The target was a Cupin type-2 domain-containing protein from Pseudomonadota.

Target sequence: MSRFPMLCLALCLATGTAAAGEGPPQPSVTPLMTQPLQDYPGKEVAVIVVDYPPGGADPVHRHNAHGFVYVLQGSIVMGVRGGQPVTLGPGQTFHEGPDDVHTIGRNASAAEPARFLVFLLKNRGEAILTPQR

Starting minibinder sequence: DEQVKQIKEQFKGMSEEELNILFNGMEAINKYMAKQLKGNPKIKKAEKLAKKLKKDVKEKGTANPKDFLKLMKLLAELMVEAYEKQKAQQ

Predicted complex (target, then binder):
């Protein structure tokens, strides 16, 4: 078993599947911090930065958490099931709760990237994002 | 003590830009909560902590882990209170 990725060409071919290239460009997620809340057993705060490439979008999902979005760069469209979608620019915010389904999360631009911070008050051991049908 | 030590190590691994992103975001949460929870005493406490954290990053390139923990707890509580108030008004 070789542990050297000296065959980067093979990895590029494997990552170039047609299925991966047909949806919107995928967001990238950078964890900044996760901290348990000692006074609230089973709860934690997770803080992430999300980058949307131009035209990027999230699938429909839920966080099962109190979530707070803060836009750093570019413009995004955010919405939950049963609510009106909103377009947000830098310094603007979006708030969702544990019962919300995040139905719209996308870059508002096909030409420019977007970046935002997410604070999640969540249950420990649960995923940050759970896909929804 | 253990949590403070872990946060101190996490801050060492974060750039000044990442620390600014974190604390500007926490300040934005508190400003949102101030609109939702007018008069809640946690708002002023969180405001003072957010300002101190931001000032420390600007002047010292780092931040006090204990101040961060206090702010994180206050904001978590405020986020829950604001959400439940909004749900109760529907």
């Amino acid at each position: 078993m070789s542990r050297f990725p000296m065959l980067c060409l093979a990895l590029c071919l494997a990552t170039g599947t047609a299925a991966a290239g047909e949806g919107p460009p995928q967001p990238s997620v950078t964890p900044l911090m996760t901290q348990p809340l000692q006074d609230y057993p089973g709860k934690e705060v997770a803080v992430i930065v999300v980058d949307y490439p131009p035209g990027g979008a999230d699938p429909v999902h839920r966080h099962n958490a109190h979530g707070f979005v803060y836009v750093l760069q570019g413009s995004i469209v955010m919405g939950v099931r049963g609510g009106q979608p909103v377009t947000l620019g830098p310094g603007q915010t979006f708030h969702e709760g544990p019962d919300d389904v995040h139905t719209i999360g996308r870059n508002a631009s096909a030409a420019e990237p977007a970046r935002f911070l997410v604070f999640l008050l969540k249950n420990r051991g649960e995923a940050i994002l759970t896909p929804q049908r | 003590d253990e949590q403070v030590k872990q946060i101190k190590e996490q801050f060492k691994g974060m750039s000044e830009e990442e620390l600014n992103i974190l604390f500007n975001g926490m300040e934005a949460i508190n400003k949102y909560m101030a609109k939702q929870l007018k008069g809640n005493p946690k708002i002023k406490k969180a405001e003072k902590l957010a300002k101190k954290l931001k000032k420390d990053v600007k002047e010292k390139g780092t931040a006090n882990p204990k101040d961060f923990l206090k702010l994180m707890k206050l904001l978590a509580e405020l986020m829950v209170e604001a959400y439940e108030k909004q749900k109760a008004q529907q």

All structures and outcomes described here were computed predictions, and none was measured in an experiment.

## Variant 1: Ala28Ile and Ile29Lys

With Ala28Ile and Ile29Lys in the binder's helix 2, predicted binding was weaker than for the starting design, which remained the running best. Ala28 had rested against target Tyr70, and Ile29 against target Phe68 and Phe119. The variant could not be placed reliably on the target. Crowding at position 28 was a possible cause, although the two substitutions were not separated.

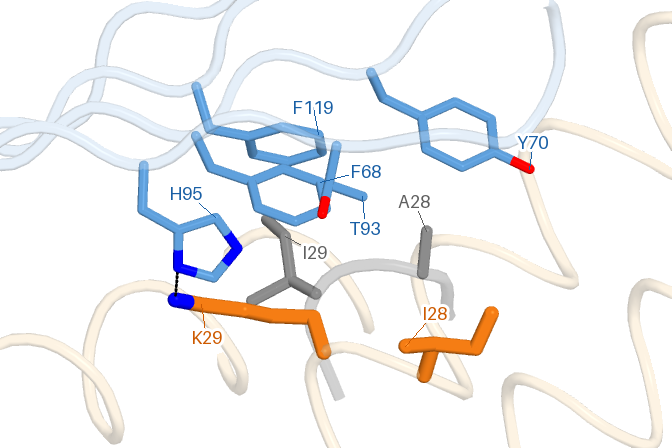
Ala28Ile and Ile29Lys near target Phe68, Tyr70 and Phe119, with old side chains gray, new ones orange and target residues blue. Only one of the repeated predictions is pictured each time, with dashes for its possible hydrogen bonds; the text follows the consensus of the predictions, so the two can differ.

## Variant 2: Leu22Asn and Gly25Lys

Predicted affinity after Leu22Asn and Gly25Lys, both in helix 2, was reduced. Leu22 had packed against target Val47 and Phe119, while Gly25 had grazed target Tyr70 and Leu117. No dependable binding arrangement emerged. Either a polar amide or a long, charged side chain could have been ill suited to this largely hydrophobic surface.

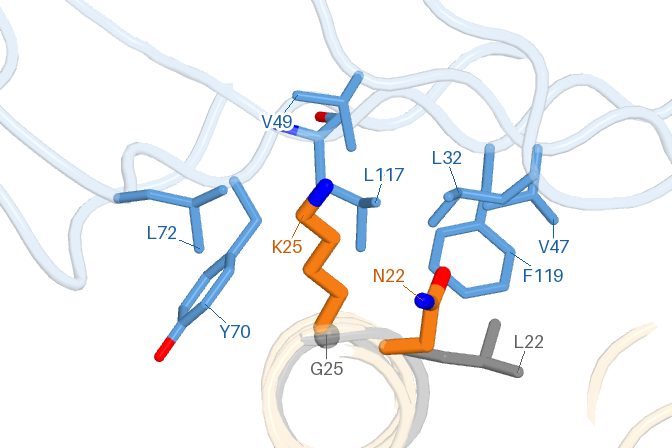
Leu22Asn and Gly25Lys laid onto the earlier pose, near target Val47, Tyr70, Leu117 and Phe119.

## Variant 3: Ile7Val

Introducing Ile7Val in helix 1 brought essentially no shift in predicted binding. Valine lay against target Gln35 as isoleucine had, suggesting that the extra carbon was dispensable. Binder Gln3 gained a hydrogen bond to target Gln38 without evident benefit, and the substitution was not kept.

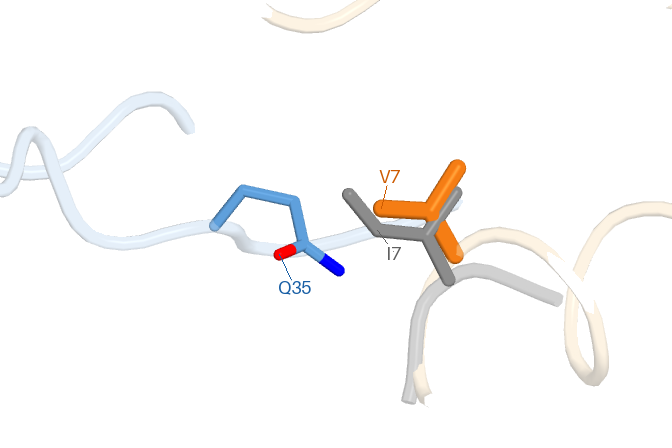
Ile7Val beside target Gln35.

## Variant 4: Gln3Glu and Ile29Lys

With Gln3Glu in helix 1 and Ile29Lys in helix 2, modelled binding was stronger than for the running best. Gln3 had hydrogen-bonded to the backbone of target Pro36; Glu3 instead bonded to the backbone of target Gln38 and packed against that residue. Binder Gln6 gained a hydrogen bond to target Gln35. Lys29 preserved the contacts with target Phe68 and Phe119, presumably through its methylene chain, which cast suspicion on Ala28Ile in variant 1. Both substitutions were carried forward, though neither could be credited alone.

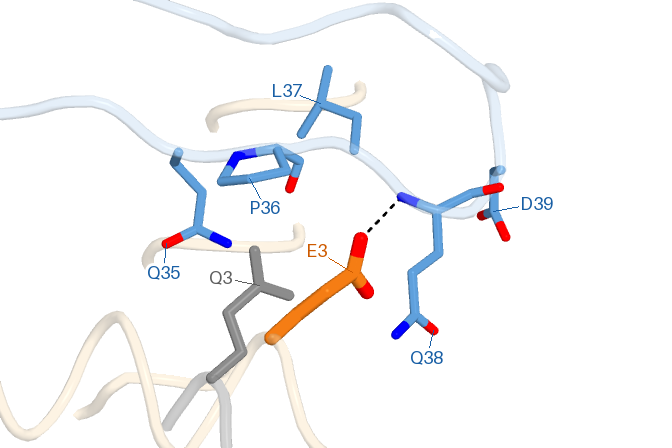
Gln3Glu beside target Gln35, Pro36 and Gln38.

## Variant 5: Phe68Tyr and Leu69Val

Computed affinity after Phe68Tyr and Leu69Val in the binder's helix 4 was greatly reduced. Binder Phe68 had lain against target Met33, and Leu69 had only brushed target Leu37. The variant's placement was uncertain. A hydroxyl added to a nonpolar contact may have been costly, as may valine's lower preference for helices.

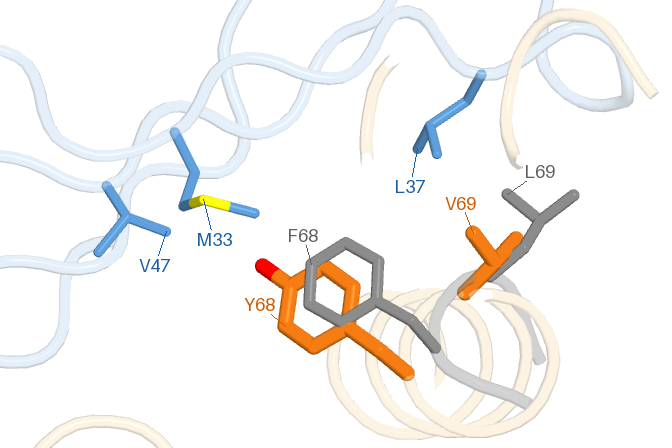
Phe68Tyr and Leu69Val near target Met33, Leu37 and Val47.

## Variant 6: Glu3Gly and Tyr83Leu

Introducing Glu3Gly in helix 1 and Tyr83Leu in helix 4 produced a steep decline in predicted binding. Glu3 had engaged target Gln38, and Tyr83 had covered target His66, Gly97 and Pro98. No well-defined complex resulted. Glycine may have loosened the helix, and leucine probably could not replace the broad face of an aromatic ring.

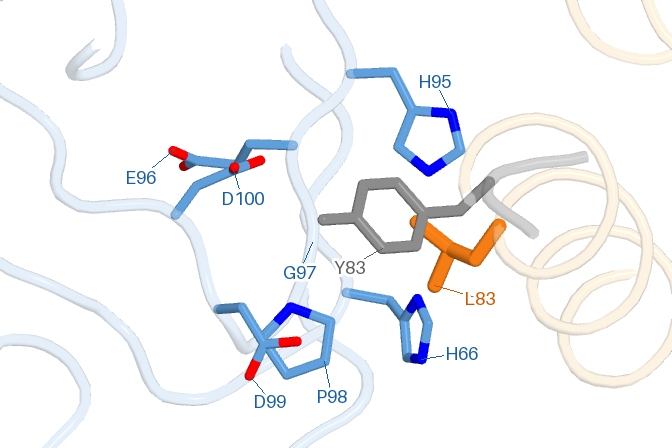
Tyr83Leu laid onto the earlier pose, near target His66, Gly97 and Pro98.

## Variant 7: Leu22Gln and Phe68Leu

With Leu22Gln and Phe68Leu in the binder, predicted binding was far weaker than for the running best. Leu22 had met target Val47 and Phe119, and binder Phe68 had met target Met33. New contacts could not be assigned reliably. One hydrophobic side chain had become polar and another smaller, and either change might have undermined the packing.

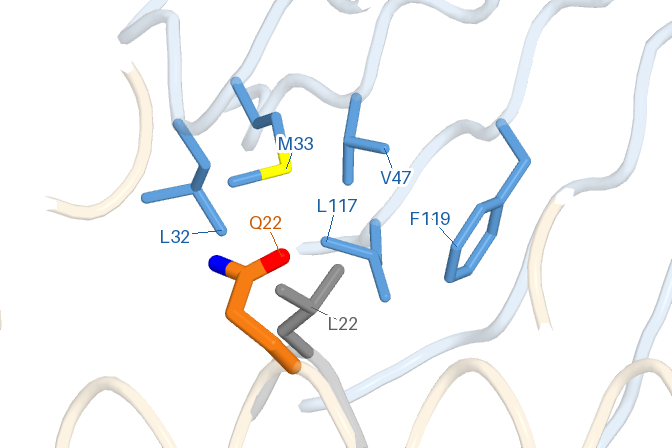
Leu22Gln laid onto the earlier pose, near target Val47, Leu117 and Phe119.

## Variant 8: Phe11Met and Met72Arg

Expected affinity after Phe11Met in helix 1 and Met72Arg in helix 4 was sharply reduced. Phe11 had contacted target Met33, while Met72 had nestled among target Gln35, Leu37 and Val45. The variant found no convincing position. Burying arginine's charge beside aliphatic residues was a plausible penalty, but the loss of the ring at position 11 could also have mattered.

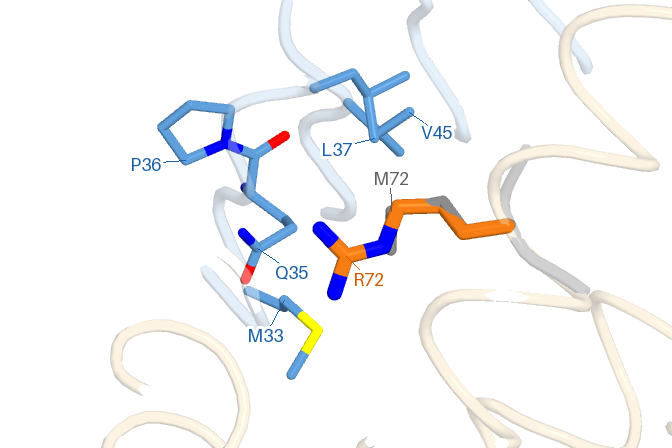
Met72Arg laid onto the earlier pose, near target Gln35, Leu37 and Val45.

## Variant 9: Tyr32Lys and Val80Leu

Introducing Tyr32Lys in helix 2 and Val80Leu in helix 4 gave a large decline in modelled binding. Tyr32 had leaned on target Phe68 and His95, and Val80 on target His66. The new interface was too uncertain to read, so lost aromatic packing and crowding by the larger leucine both remained possible explanations.

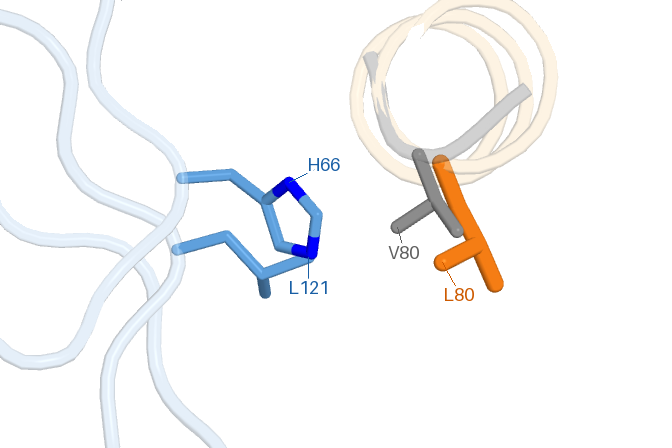
Val80Leu laid onto the earlier pose, near target His66 and Leu121.

## Variant 10: Glu3Gln and Ile7Ala

With Glu3Gln and Ile7Ala in helix 1, computed binding was much weaker than for the running best. Glu3 had bonded to the backbone of target Gln38 and Ile7 had packed against target Gln35, but the variant had no trustworthy placement. Since glutamine at position 3 had supported an interface in the starting design, suspicion fell more on alanine, perhaps too short where valine had sufficed.

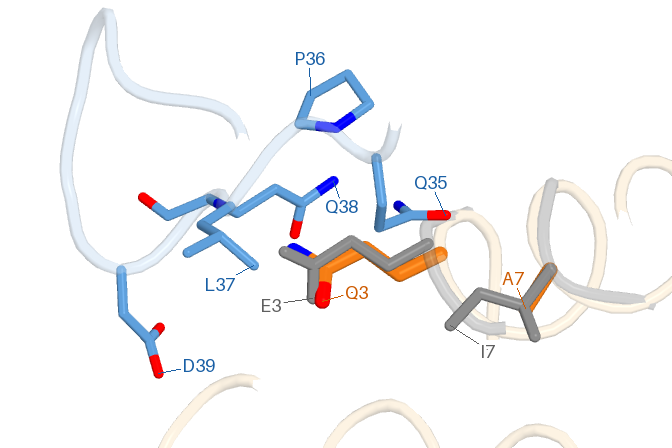
Glu3Gln and Ile7Ala laid onto the earlier pose, near target Gln35 and Gln38.

## Variant 11: Leu69Ser and Tyr83Trp

Predicted affinity after Leu69Ser and Tyr83Trp in helix 4 was greatly reduced. Leu69 had scarcely reached target Leu37, whereas Tyr83 had fitted against target His66, Gly97 and Pro98. The binding geometry became uncertain. Tryptophan may have been the wrong shape for that site, or serine may have weakened the binder's own packing.

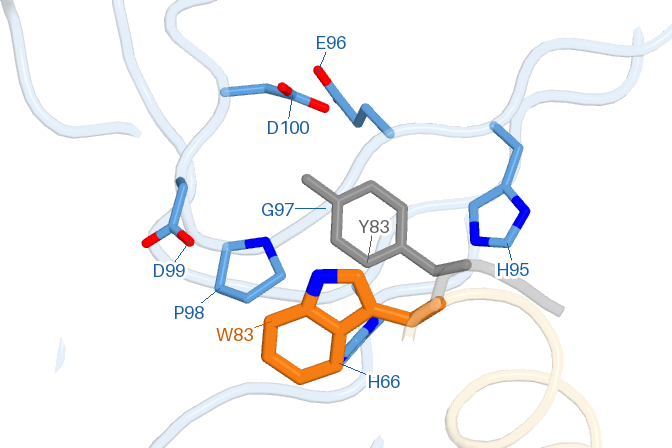
Tyr83Trp laid onto the earlier pose, near target His66, Gly97 and Pro98.

## Variant 12: Met14Gln

Introducing Met14Gln in the loop after helix 1 left predicted binding about the same. Methionine had skimmed target Leu32 and Met33. Glutamine formed a hydrogen bond to the backbone of target Leu32, while binder Met72 lost contact with target Leu37. The new bond may merely have repaid the cost of removing water from the amide, and the substitution was not retained.

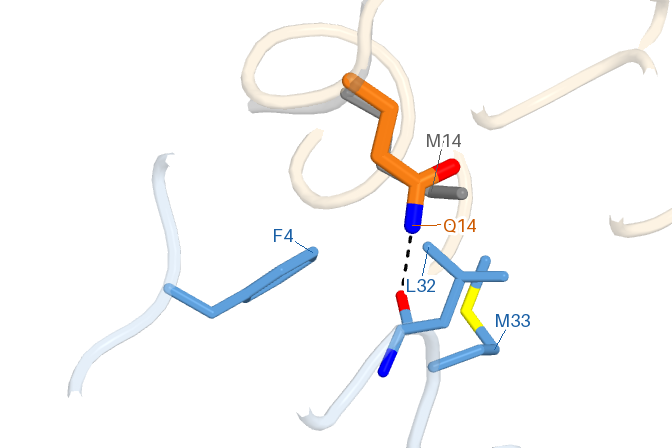
Met14Gln beside target Leu32 and Met33.

## Variant 13: Gly25Ile and Lys87Asn

With Gly25Ile in helix 2 and Lys87Asn in helix 4, modelled binding was far weaker than for the running best. Gly25 had been just within reach of target Phe68, Tyr70, Leu117 and Phe119, while Lys87 had made no consistent contact. The variant could not be positioned with confidence. The likelier cause was that bulky, branched isoleucine held the helix away from the target's strands.

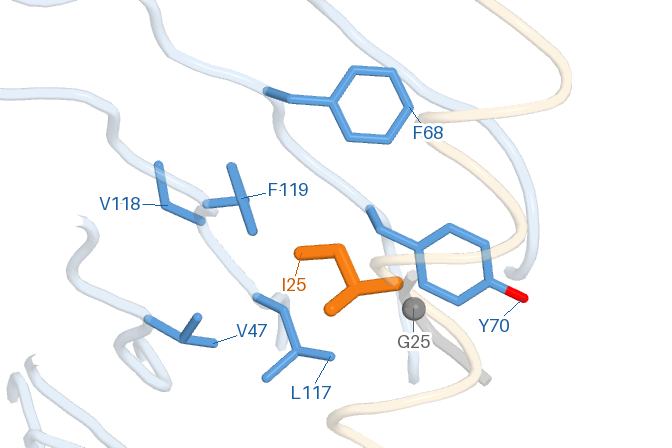
Gly25Ile among target Phe68, Tyr70, Leu117 and Phe119.

## Variant 14: Gly25Ala

Predicted affinity after Gly25Ala alone was greatly improved. Where glycine had made only glancing contact, the new methyl group packed against target Phe68, Tyr70 and Leu117. It appeared to fill a space too small for lysine or isoleucine, and may also have steadied the helix.

The surrounding contacts rearranged. Binder Asn24 reached target Tyr70, binder Lys29 hydrogen-bonded to target His95, and binder Met79 met target Phe119. Binder Ile21, Leu22 and Tyr32 lost their respective contacts with target Leu117, Phe119 and Phe68. This variant became the running best.

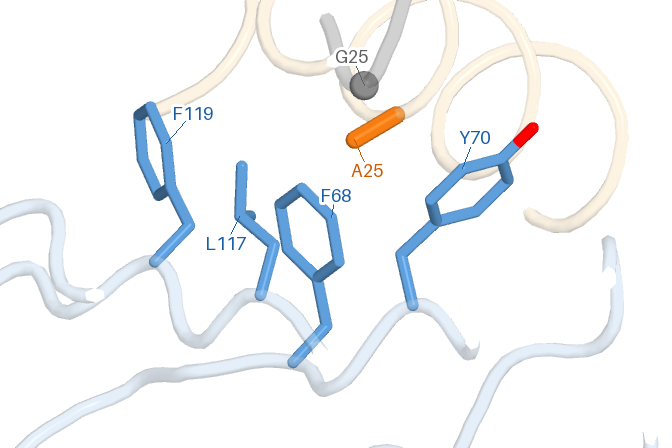
Gly25Ala among target Phe68, Tyr70, Leu117 and Phe119.

## Variant 15: Met14Phe and Ile21Glu

Introducing Met14Phe in the loop and Ile21Glu in helix 2 brought an improvement in computed binding. Met14 had by now packed against target Leu32, and phenylalanine extended that contact to target Met33. Glu21 kept isoleucine's contact with target Leu72, while binder Glu18 and Met79 lost contact with target Leu32 and Gly67, respectively. Broader nonpolar coverage by the ring was a reasonable explanation, though it was not tested alone. Both substitutions were carried forward.

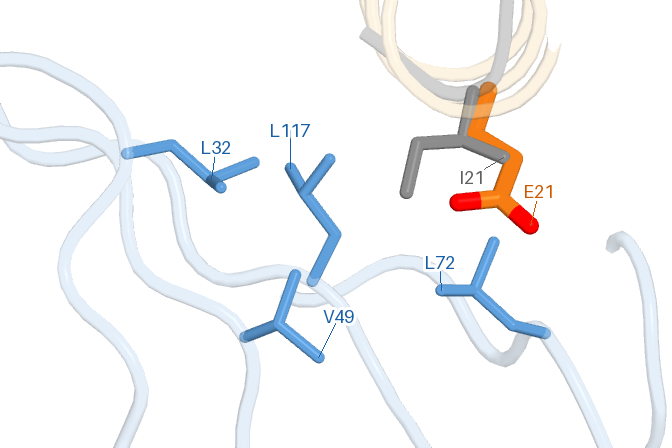
Ile21Glu near target Leu32, Val49, Leu72 and Leu117.

## Variant 16: Glu2Lys

With Glu2Lys at the start of helix 1, predicted binding was about the same as for the running best. Both side chains only grazed target Gln38, so the position seemed too peripheral for a charge reversal to matter. Glu2 was retained.

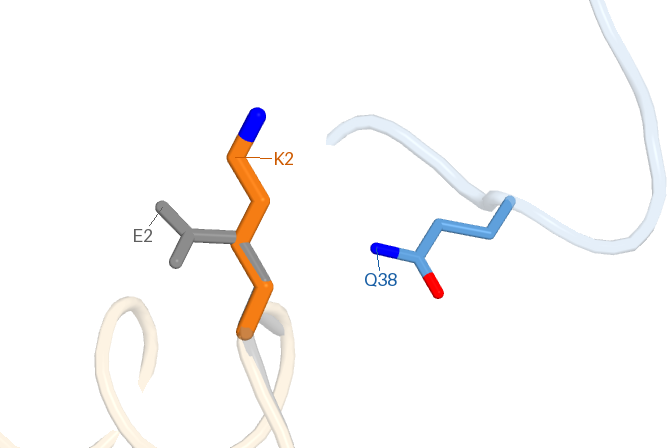
Glu2Lys beside target Gln38.

## Variant 17: Leu22Met and Glu77Met

Modelled affinity after Leu22Met in helix 2 and Glu77Met in helix 4 was sharply reduced. Glu77 had both packed against and hydrogen-bonded to target Tyr40, which Met77 hardly reached. Met22 contacted target Phe119 in place of Val47 and Leu117, and binder Met79 lost its own contact with that ring. The missing hydrogen bond and the rearranged packing could each have contributed.

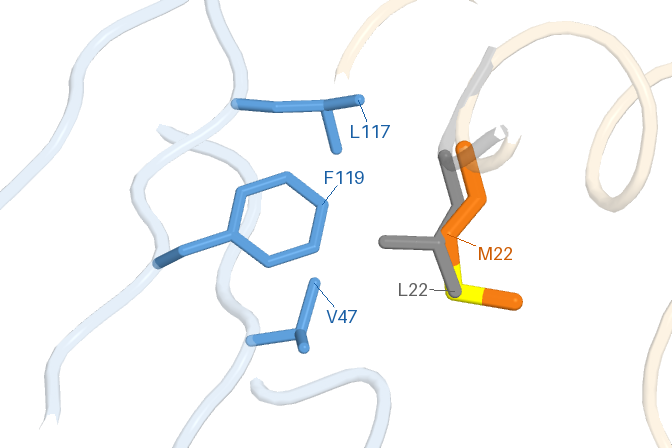
Leu22Met near target Val47, Leu117 and Phe119.

## Variant 18: Ala28Ser and Glu77Ile

Introducing Ala28Ser and Glu77Ile led to a large decline in predicted binding. Ser28 still lay against target Tyr70 and Ile77 against target Tyr40, but the hydrogen bond to the latter was gone. Binder Leu22 lost target Val47 and Leu117, and binder Asn24 lost target Tyr70. This second setback without Glu77 suggested that its hydrogen bond mattered, although serine's polarity could have shared the blame.

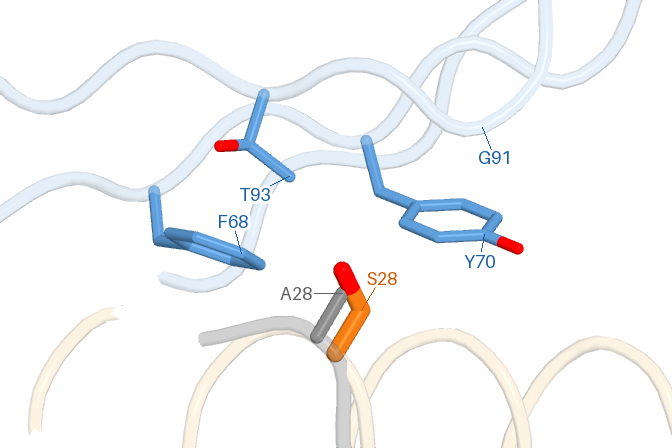
Ala28Ser near target Phe68, Tyr70 and Thr93.

## Variant 19: Ala28Val

With Ala28Val alone, predicted binding was far weaker than for the running best. Valine kept alanine's contact with target Tyr70, but the binder shifted on the target. Binder Asn24 came away from that tyrosine, and binder Lys29 and Tyr32 stopped packing against target His95. The branched side chain apparently acted as a wedge, consistent with the result for isoleucine in variant 1.

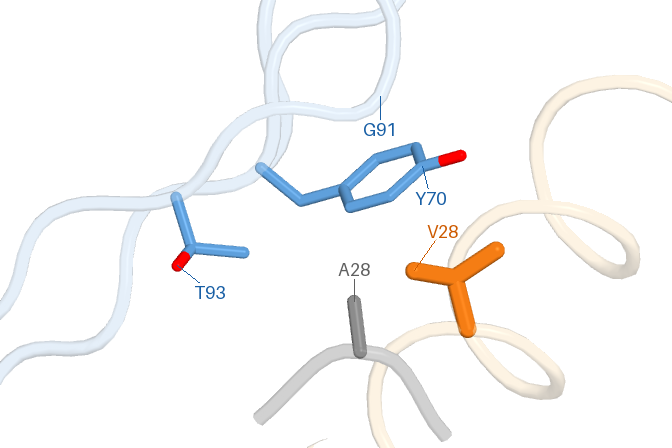
Ala28Val near target Tyr70, Gly91 and Thr93.

## The final design

The overall best was variant 15, which carried Gln3Glu, Met14Phe, Ile21Glu, Gly25Ala and Ile29Lys and was predicted to bind far more strongly than the starting design.

Final sequence: DEEVKQIKEQFKGFSEEELNELFNAMEAKNKYMAKQLKGNPKIKKAEKLAKKLKKDVKEKGTANPKDFLKLMKLLAELMVEAYEKQKAQQ

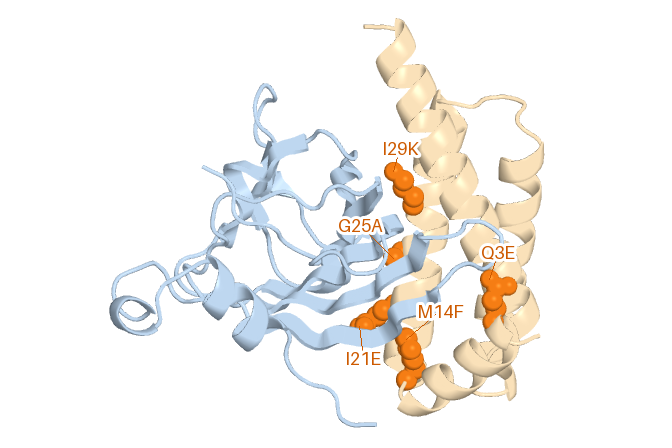
The whole final complex, with the target pale blue, the binder pale orange and side chains that differ from the start as orange spheres.

## What the predictions favored

The predictions favored a close fit of helix 2 against the strands around target Tyr70, with alanine at binder positions 25 and 28. Single substitutions gave the clearest evidence: alanine far outperformed glycine at 25 and valine at 28.

Other preferences rested on paired substitutions and were less certain. Hydrophobic binder residues suited the nonpolar surface: Leu22 against target Val47 and Leu117, Phe11, Phe14 and Phe68 around target Met33, and Met72 against target Leu37 and Val45. Tyrosine was favored at binder position 32, against target His95, and at 83, against target His66 and Pro98. Charged binder residues served well where they combined packing with a hydrogen bond, as Glu3, Lys29 and Glu77 did with target Gln38, His95 and Tyr40, respectively.

Binder positions 2, 7 and 14 allowed some latitude. The predictions argued against large or branched side chains at 25 and 28, polar replacements at 22 and 72, reshaping Tyr83, and exchanging Glu77 for a side chain unable to keep its hydrogen bond.